# A nanobody against a SnoaL-like domain-containing protein

A tryptophan, the largest of side chains, sits in a loop of this SnoaL-like domain-containing protein, followed by a glycine and a proline. What should a nanobody set against it? Every structure and outcome here comes from computation, and none from an experiment.

Target: MSNKEIVVKAMKEFFVDRDHNAIEKYWQENYIQHNPGMIDGHPGLRDILKNSIDSGFKWEPGIFVESGDLVIAHSEVHGWGPNPLIVVDIFRFEDGKIAEHWDVVQEEVPASKTASGNSMTSFNRKGSDK

Starting nanobody: QVQLQESGGGLVQAGGSLRLSCTASGRFPSLNIAGWFRQAPGKEREFVATVILVGGKTDYADSVKGRFTISRDNAKNTVYLQMNSLKPEDTAVYYCAAGHLFFSMTGPKFDYWGQGTQVTVSS

Here is the predicted structure of the unmutated complex.
């Protein structure tokens, strides 16, 4: 299973399915977390499942870049916050598991309100209103 | 639909203690910081304390360091402010707030606020 395929399964099983077994399956015990609202390792992931509301998480990736031990995904995300988000996630892999994660997060602006008329998504370039 | 509700305010003598609570109706994963602010009559609202909800890292205004402690119970979606060695200068309406670290390059932005709870410290 490629590192990209692992990311897709991890995002589904952890965030969409909220399956606690996904944590040990896909993340290294000591993985390094760079999101400013999270901590290193499995305790941060367990807190999300135990203490956060289920707002119907959806992860809709469009662009992937794979290079060596890195996977980068540019996606639209629902259910993480009150508004839709555009997210770039960066994953570094060791031994078939996520060893390190960074992200960049921006609130989505609908295509009707962008200067160009283009959406922020990679899969709908024009006319996509949310 | 996240709503914040403060409790625990009241009247207390100087040198006394109070514990404020703030309960949220829920927590989006992106809402990752909570805090307390206060506003005395005729003054601007001022920062008191913050906590990053995962990991529990805290920050305090200089005027309350050593006297006030912020903490949280994520299972109850509740943040606490333990206020010890209270002074008349601590008299204010105390507001609970919640926000997001990574939507601001200059610091957290607090988009959710409670209605406030009065703390009055008599001499």

Numbering runs sequentially along each chain, without an antibody scheme. At the start, the binder's CDR1 lies against the target's W80 loop, CDR2 meets I39 and the helical D47, and CDR3 reaches P36 and the strand residues V105 and E107. Each round mutates the working design, the best binder so far.

## CDR1 and the tryptophan loop

Problem: What happens with F28T and P29A in CDR1, plus F103L in CDR3?

Solution: Computed binding goes down. The binder's F28 ordinarily rests on target S55, W80, G81 and P82, its P29 on S52 and W80, and its F103 on E107. All three shrink, plausibly costing contact surface, and the variant cannot be placed reliably.

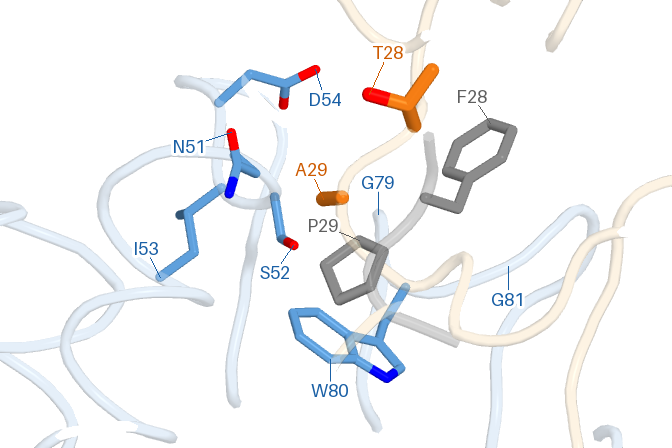
P29A and F28T near target S52, W80 and G81, with old side chains gray, new ones orange and target residues blue. Throughout, dashed lines are the polar contacts of just the one model drawn; some don't hold up in repeat predictions, and the text doesn't count them.

Problem: How do G26I in CDR1 and L101Y in CDR3 fare?

Solution: They underperform in silico. The original glycine grazes target I53, and the leucine sits on target P36. Both replacements add bulk, but with the pose uncertain, no clash can be identified.

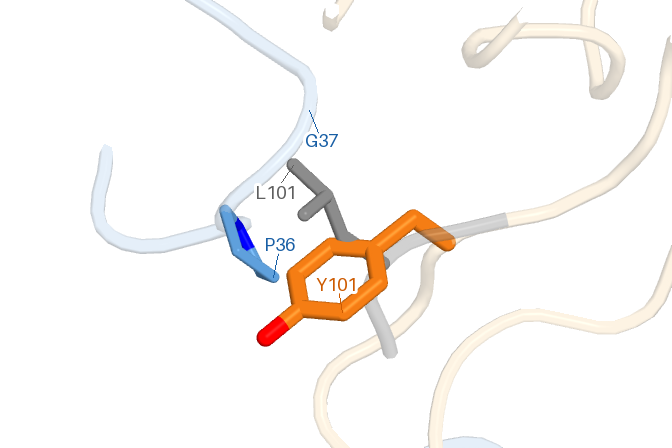
L101Y beside target P36 and G37.

Problem: What about F28T and F103L, with P29 kept?

Solution: Predicted binding is weaker, again without a dependable pose, so keeping the proline is not enough. A small polar threonine may be a poor substitute for a ring spread across the target's W80 loop.

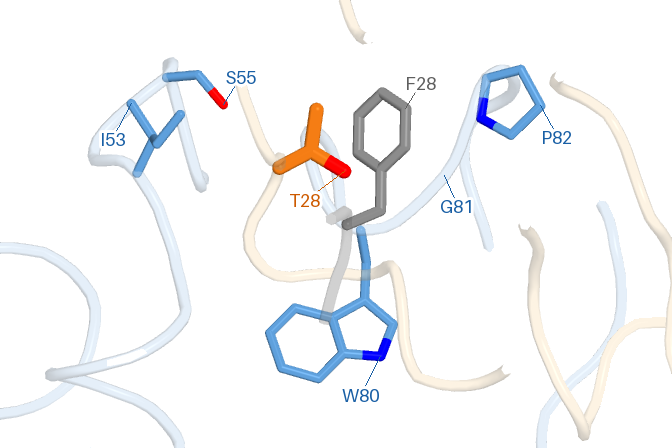
F28T beside target S55, W80, G81 and P82.

Problem: What follows from R27N and P29T, with I52M in CDR2?

Solution: The variant ranks lower. The binder's R27 forms a salt bridge with target D47, which neutral asparagine cannot reproduce. Its P29 also loses the ring that meets target W80, while its I52 only brushes target P36. The new arrangement is unresolved.

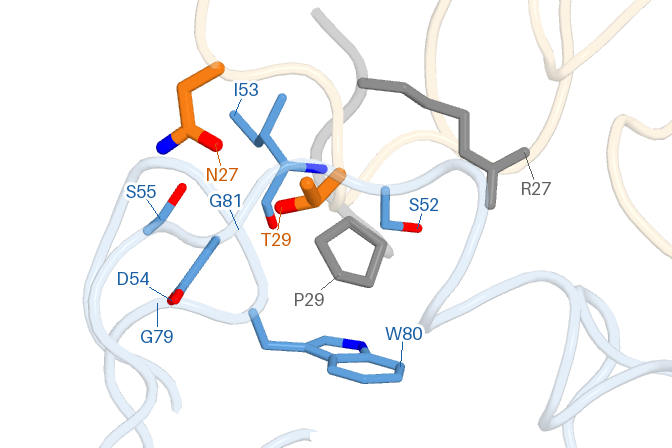
P29T and R27N overlaid on the earlier pose, near target S52, I53 and W80.

Problem: How does CDR1 respond to R27N, F28W and S30E?

Solution: The trio is predicted to diminish binding, and no trustworthy pose emerges. The binder's S30 normally nestles against target W80 and hydrogen bonds to its backbone. Glutamate may be awkward there, though the lost arginine or larger ring could equally matter.

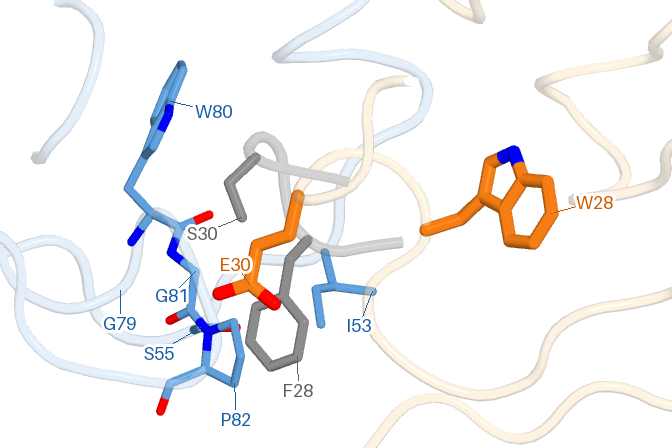
F28W and S30E overlaid on the earlier pose, near target W80, G81 and P82.

Problem: Where do G26P and F103I lead?

Solution: To weaker predicted binding. Proline restricts the binder's backbone near target I53, and isoleucine replaces the flat ring lying on target E107. Without a settled pose, the cause stays open.

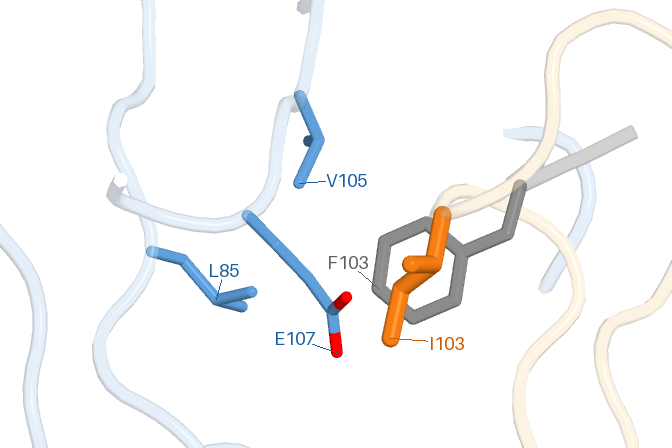
F103I near target L85, V105 and E107.

Problem: What do R27D and P29I do?

Solution: Computed binding drops. Aspartate puts a negative charge where arginine pairs with target D47, so repulsion is plausible. Isoleucine also removes proline's constraint beside target W80, and the uncertain pose cannot separate these effects.

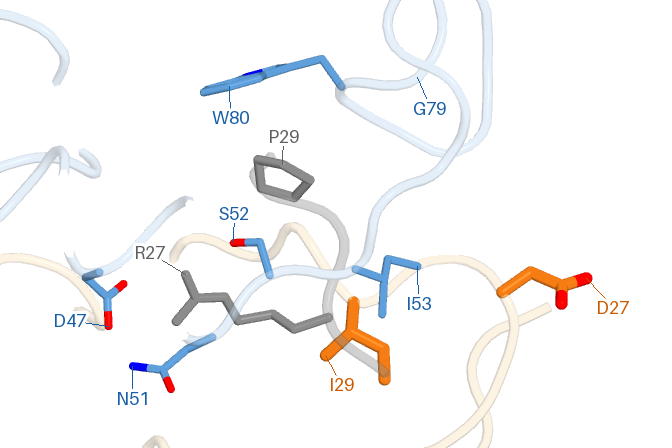
P29I and R27D overlaid on the earlier pose, near target D47, S52 and W80.

## CDR1 together with CDR3

Problem: What comes of S30I and F103W?

Solution: Predicted binding is essentially unchanged, so the starting nanobody remains the working design. The pose shifts: the binder's I30 meets target S52, S55 and W80, and its backbone now bonds to G79. Its F28 leaves target S55, G81 and P82, and W103 finds no steady partner. Gains and losses appear to cancel.

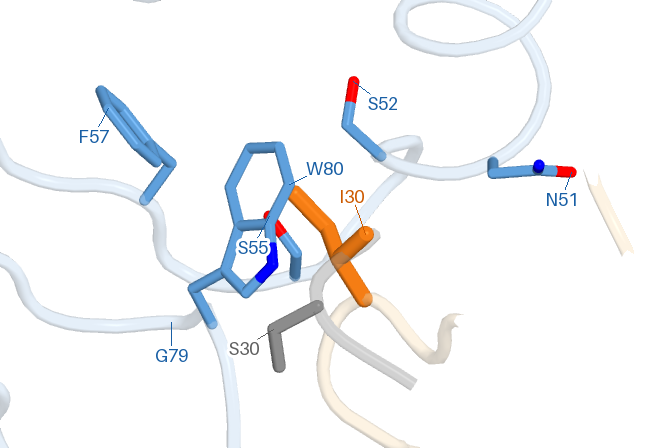
S30I near target S52, S55, G79 and W80, with the old binder overlaid on the new pose.

Problem: How do P29R, S30R and F103S compare?

Solution: They rank lower and give no reliable pose. Two long, charged side chains replace compact ones against target W80, perhaps crowding it, while the ring on target E107 disappears.

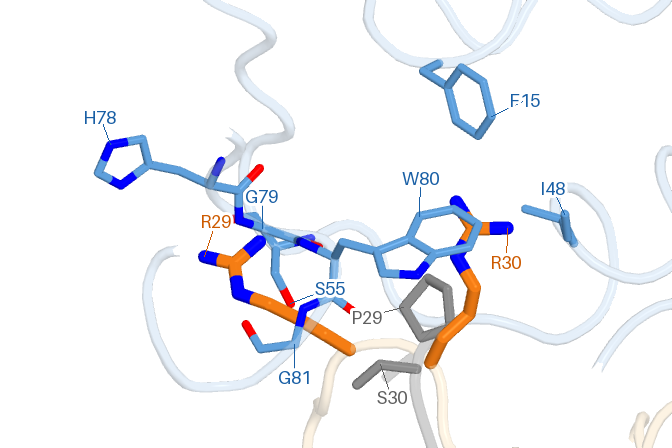
S30R and P29R overlaid on the earlier pose, near target S55, G79 and W80.

Problem: What if F28T is paired with L101F?

Solution: The pair underperforms in silico, leaving its placement unclear. Phenylalanine offers more surface toward target P36, but the ring on the target's W80 loop is gone. F28T has now lost with different partners, which casts suspicion on it.

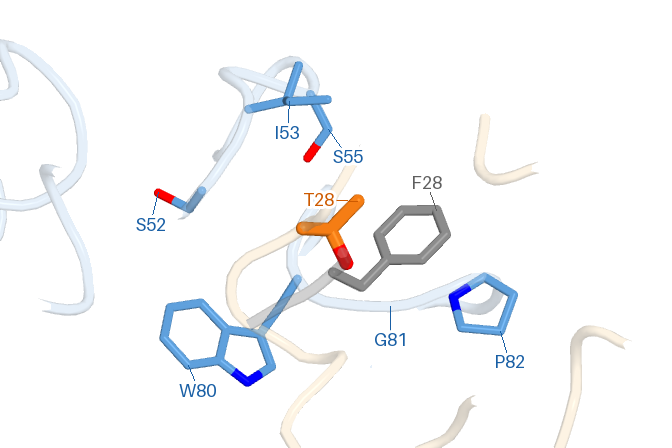
F28T near target S55, W80 and P82.

Problem: What is the effect of P29A and F102A?

Solution: Computed binding falls. The binder's P29 covers target S52 and W80, and its F102 makes a hydrophobic contact with target V105. Methyl groups probably cover too little, though no firm pose confirms this.

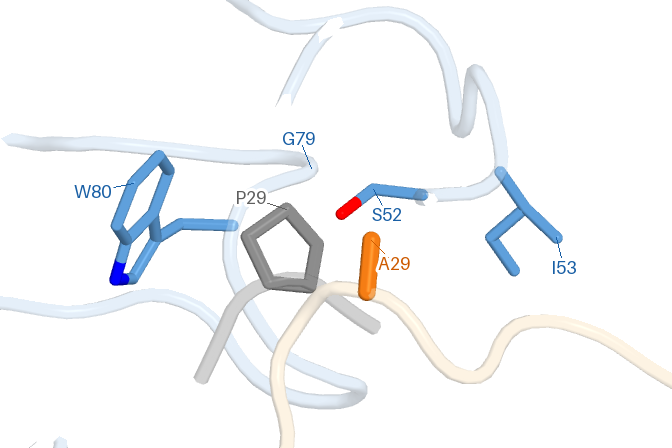
P29A overlaid on the earlier pose, near target S52 and W80.

## CDR2 and the flanks of the site

Problem: What happens with S30G, V54S in CDR2 and H100F in CDR3?

Solution: Predicted binding is far stronger, and this becomes the working design. The binder's G30 keeps the backbone hydrogen bond to target W80. Where valine leaned on target I39 and D47, S54 now hydrogen bonds to D47, a natural match of hydroxyl and carboxylate. Histidine had no steady partner, whereas F100 lies on target G81 and P82. The binder's R27 also gains target N51. Any of the three mutations may contribute.

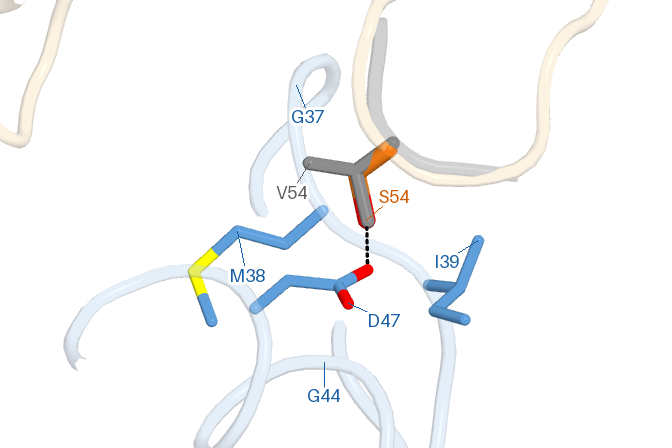
V54S near target I39, G44 and D47.

Problem: What about F28A and G30R, with Y112W in CDR3?

Solution: Computed binding goes down sharply, and the pose shifts. The binder's A28 meets target I53 instead of the W80 loop, and R30 trades the backbone bond to W80 for contact with target I48. W112 covers target G81 and P82, where tyrosine only skimmed P82, but this apparently cannot make up for the disturbed CDR1.

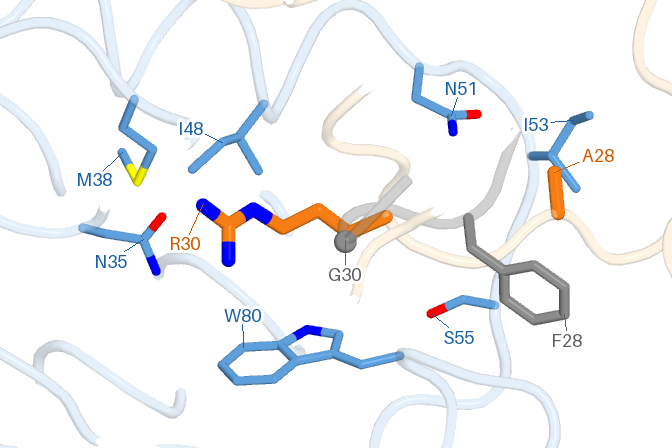
F28A and G30R near target I48, I53 and W80.

Problem: How do F28I, S54R and Y112D perform?

Solution: They rank far lower, with no credible pose. Arginine could in principle pair with target D47, but may be too long for serine's place. Meanwhile, both the ring on target W80 and the one near P82 are removed, so the blame cannot be assigned.

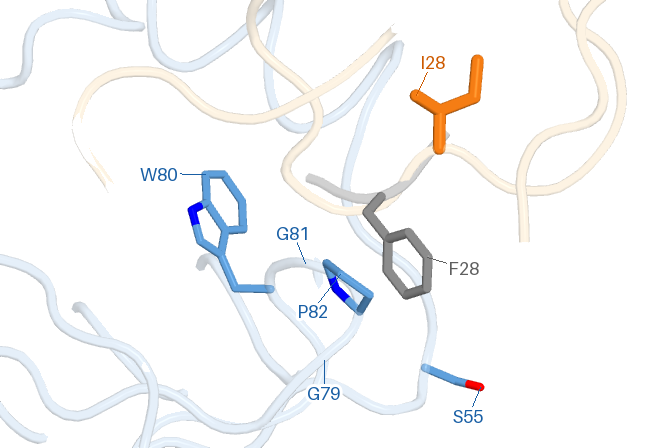
F28I beside target W80, G81 and P82.

## CDR3, from the proline to the strands

Problem: What do L101F and S104G bring?

Solution: They are predicted to boost binding, and both enter the working design. Binder position 101 rests on target P36 before and after, and 104 has no steady partner either way. These contacts do not explain the gain, though glycine may let CDR3 bend more comfortably.

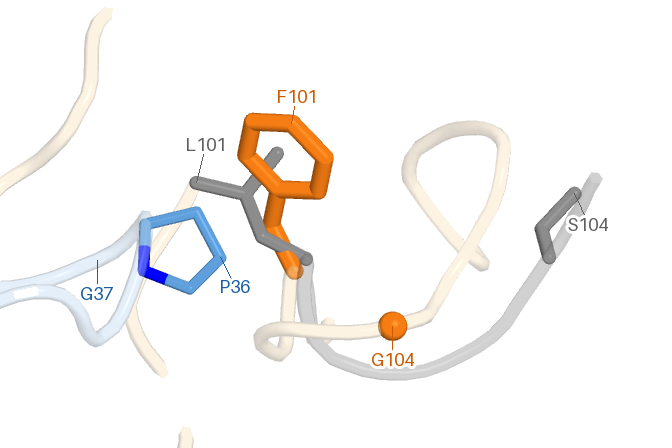
L101F and S104G near target P36 and G37.

Problem: What results from the reversion F101L together with F103G?

Solution: Computed binding goes up, making this the working design. Leucine keeps the contact with target P36. The binder's F103, by now lying on target P36 and D103, gives way to a glycine that scarcely reaches P36 and V105. With leucine restored, the net gain since V54S and its companions comes from the two CDR3 glycines together, perhaps through backbone freedom.

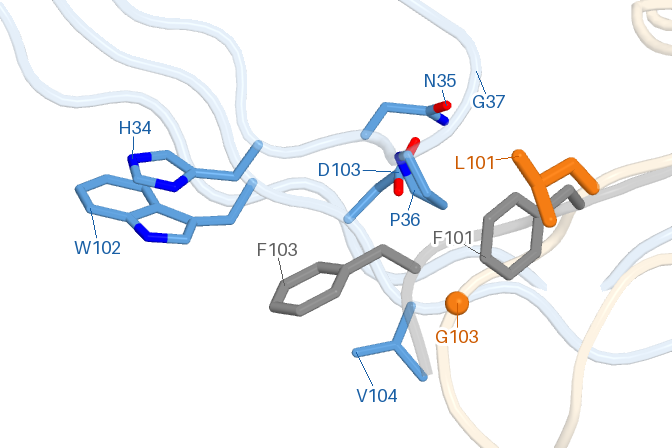
F103G and F101L near target P36, G37 and D103.

Problem: What changes with P29A and L101F?

Solution: Predicted binding is weaker. The binder's F101 still meets target P36. Its A29 keeps target W80 and gains a backbone bond to G81, but loses S55, and its F28 comes off W80, G81 and P82. The proline may therefore help hold its neighbouring ring in place.

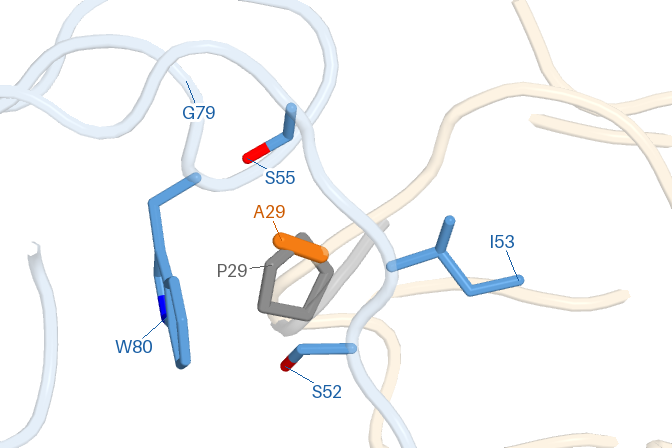
P29A near target S55 and W80.

Problem: How do G30P and G103K fare?

Solution: They underperform badly in silico, although the binder's K103 reaches target L85 and forms a salt bridge with E107. P30 touches target I48, S52 and W80, but proline has no backbone NH, and glycine's hydrogen bond to W80 is lost. The binder's F28 moves from target W80, G81 and P82 to S52 and I53, a rearrangement that may outweigh the new charge pair.

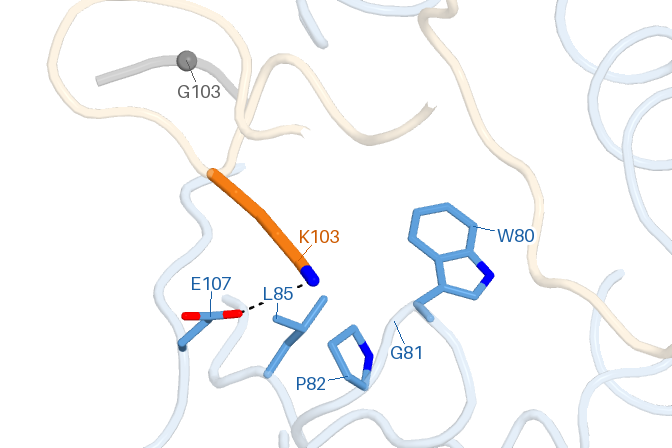
G103K near target L85 and E107, with the old binder overlaid on the new pose.

## What this target wants

The best design carries S30G, V54S, H100F, F103G and S104G. Its predicted binding is far stronger than the starting nanobody's, and its modelled interface is confident.

Final nanobody: QVQLQESGGGLVQAGGSLRLSCTASGRFPGLNIAGWFRQAPGKEREFVATVILSGGKTDYADSVKGRFTISRDNAKNTVYLQMNSLKPEDTAVYYCAAGFLFGGMTGPKFDYWGQGTQVTVSS

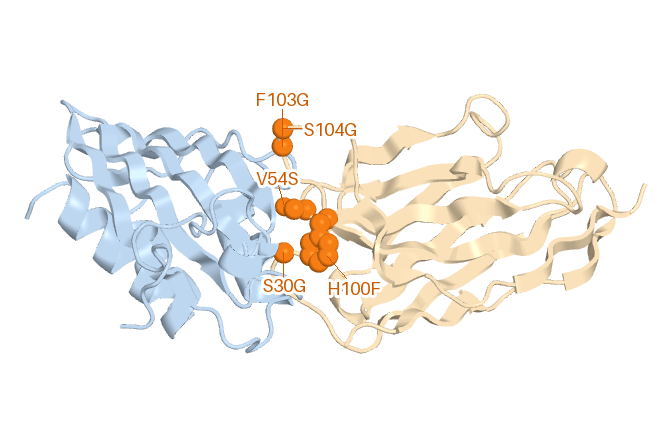
The final complex, with the target pale blue, the binder pale orange and side chains that differ from the start as orange spheres.

The predictions favor covering the target's W80, G81 and P82 with rings: the binder's F28, P29 and F100, with G30 making a backbone hydrogen bond to W80. Around this centre, they favor a small hydroxyl at binder position 54 for target D47, and hydrophobic side chains at 101 and 102 for target P36 and V105, followed by two glycines. The binder's R27 rests on target N51, its N32 and I52 on G37, and its K109 pairs with E107.

They disfavor replacing the binder's R27, F28 or P29, and putting a charged residue or proline at position 30. Since mutations always come in groups, these preferences are inferences, but new contacts gained while F28 leaves the tryptophan loop never bring a predicted improvement here.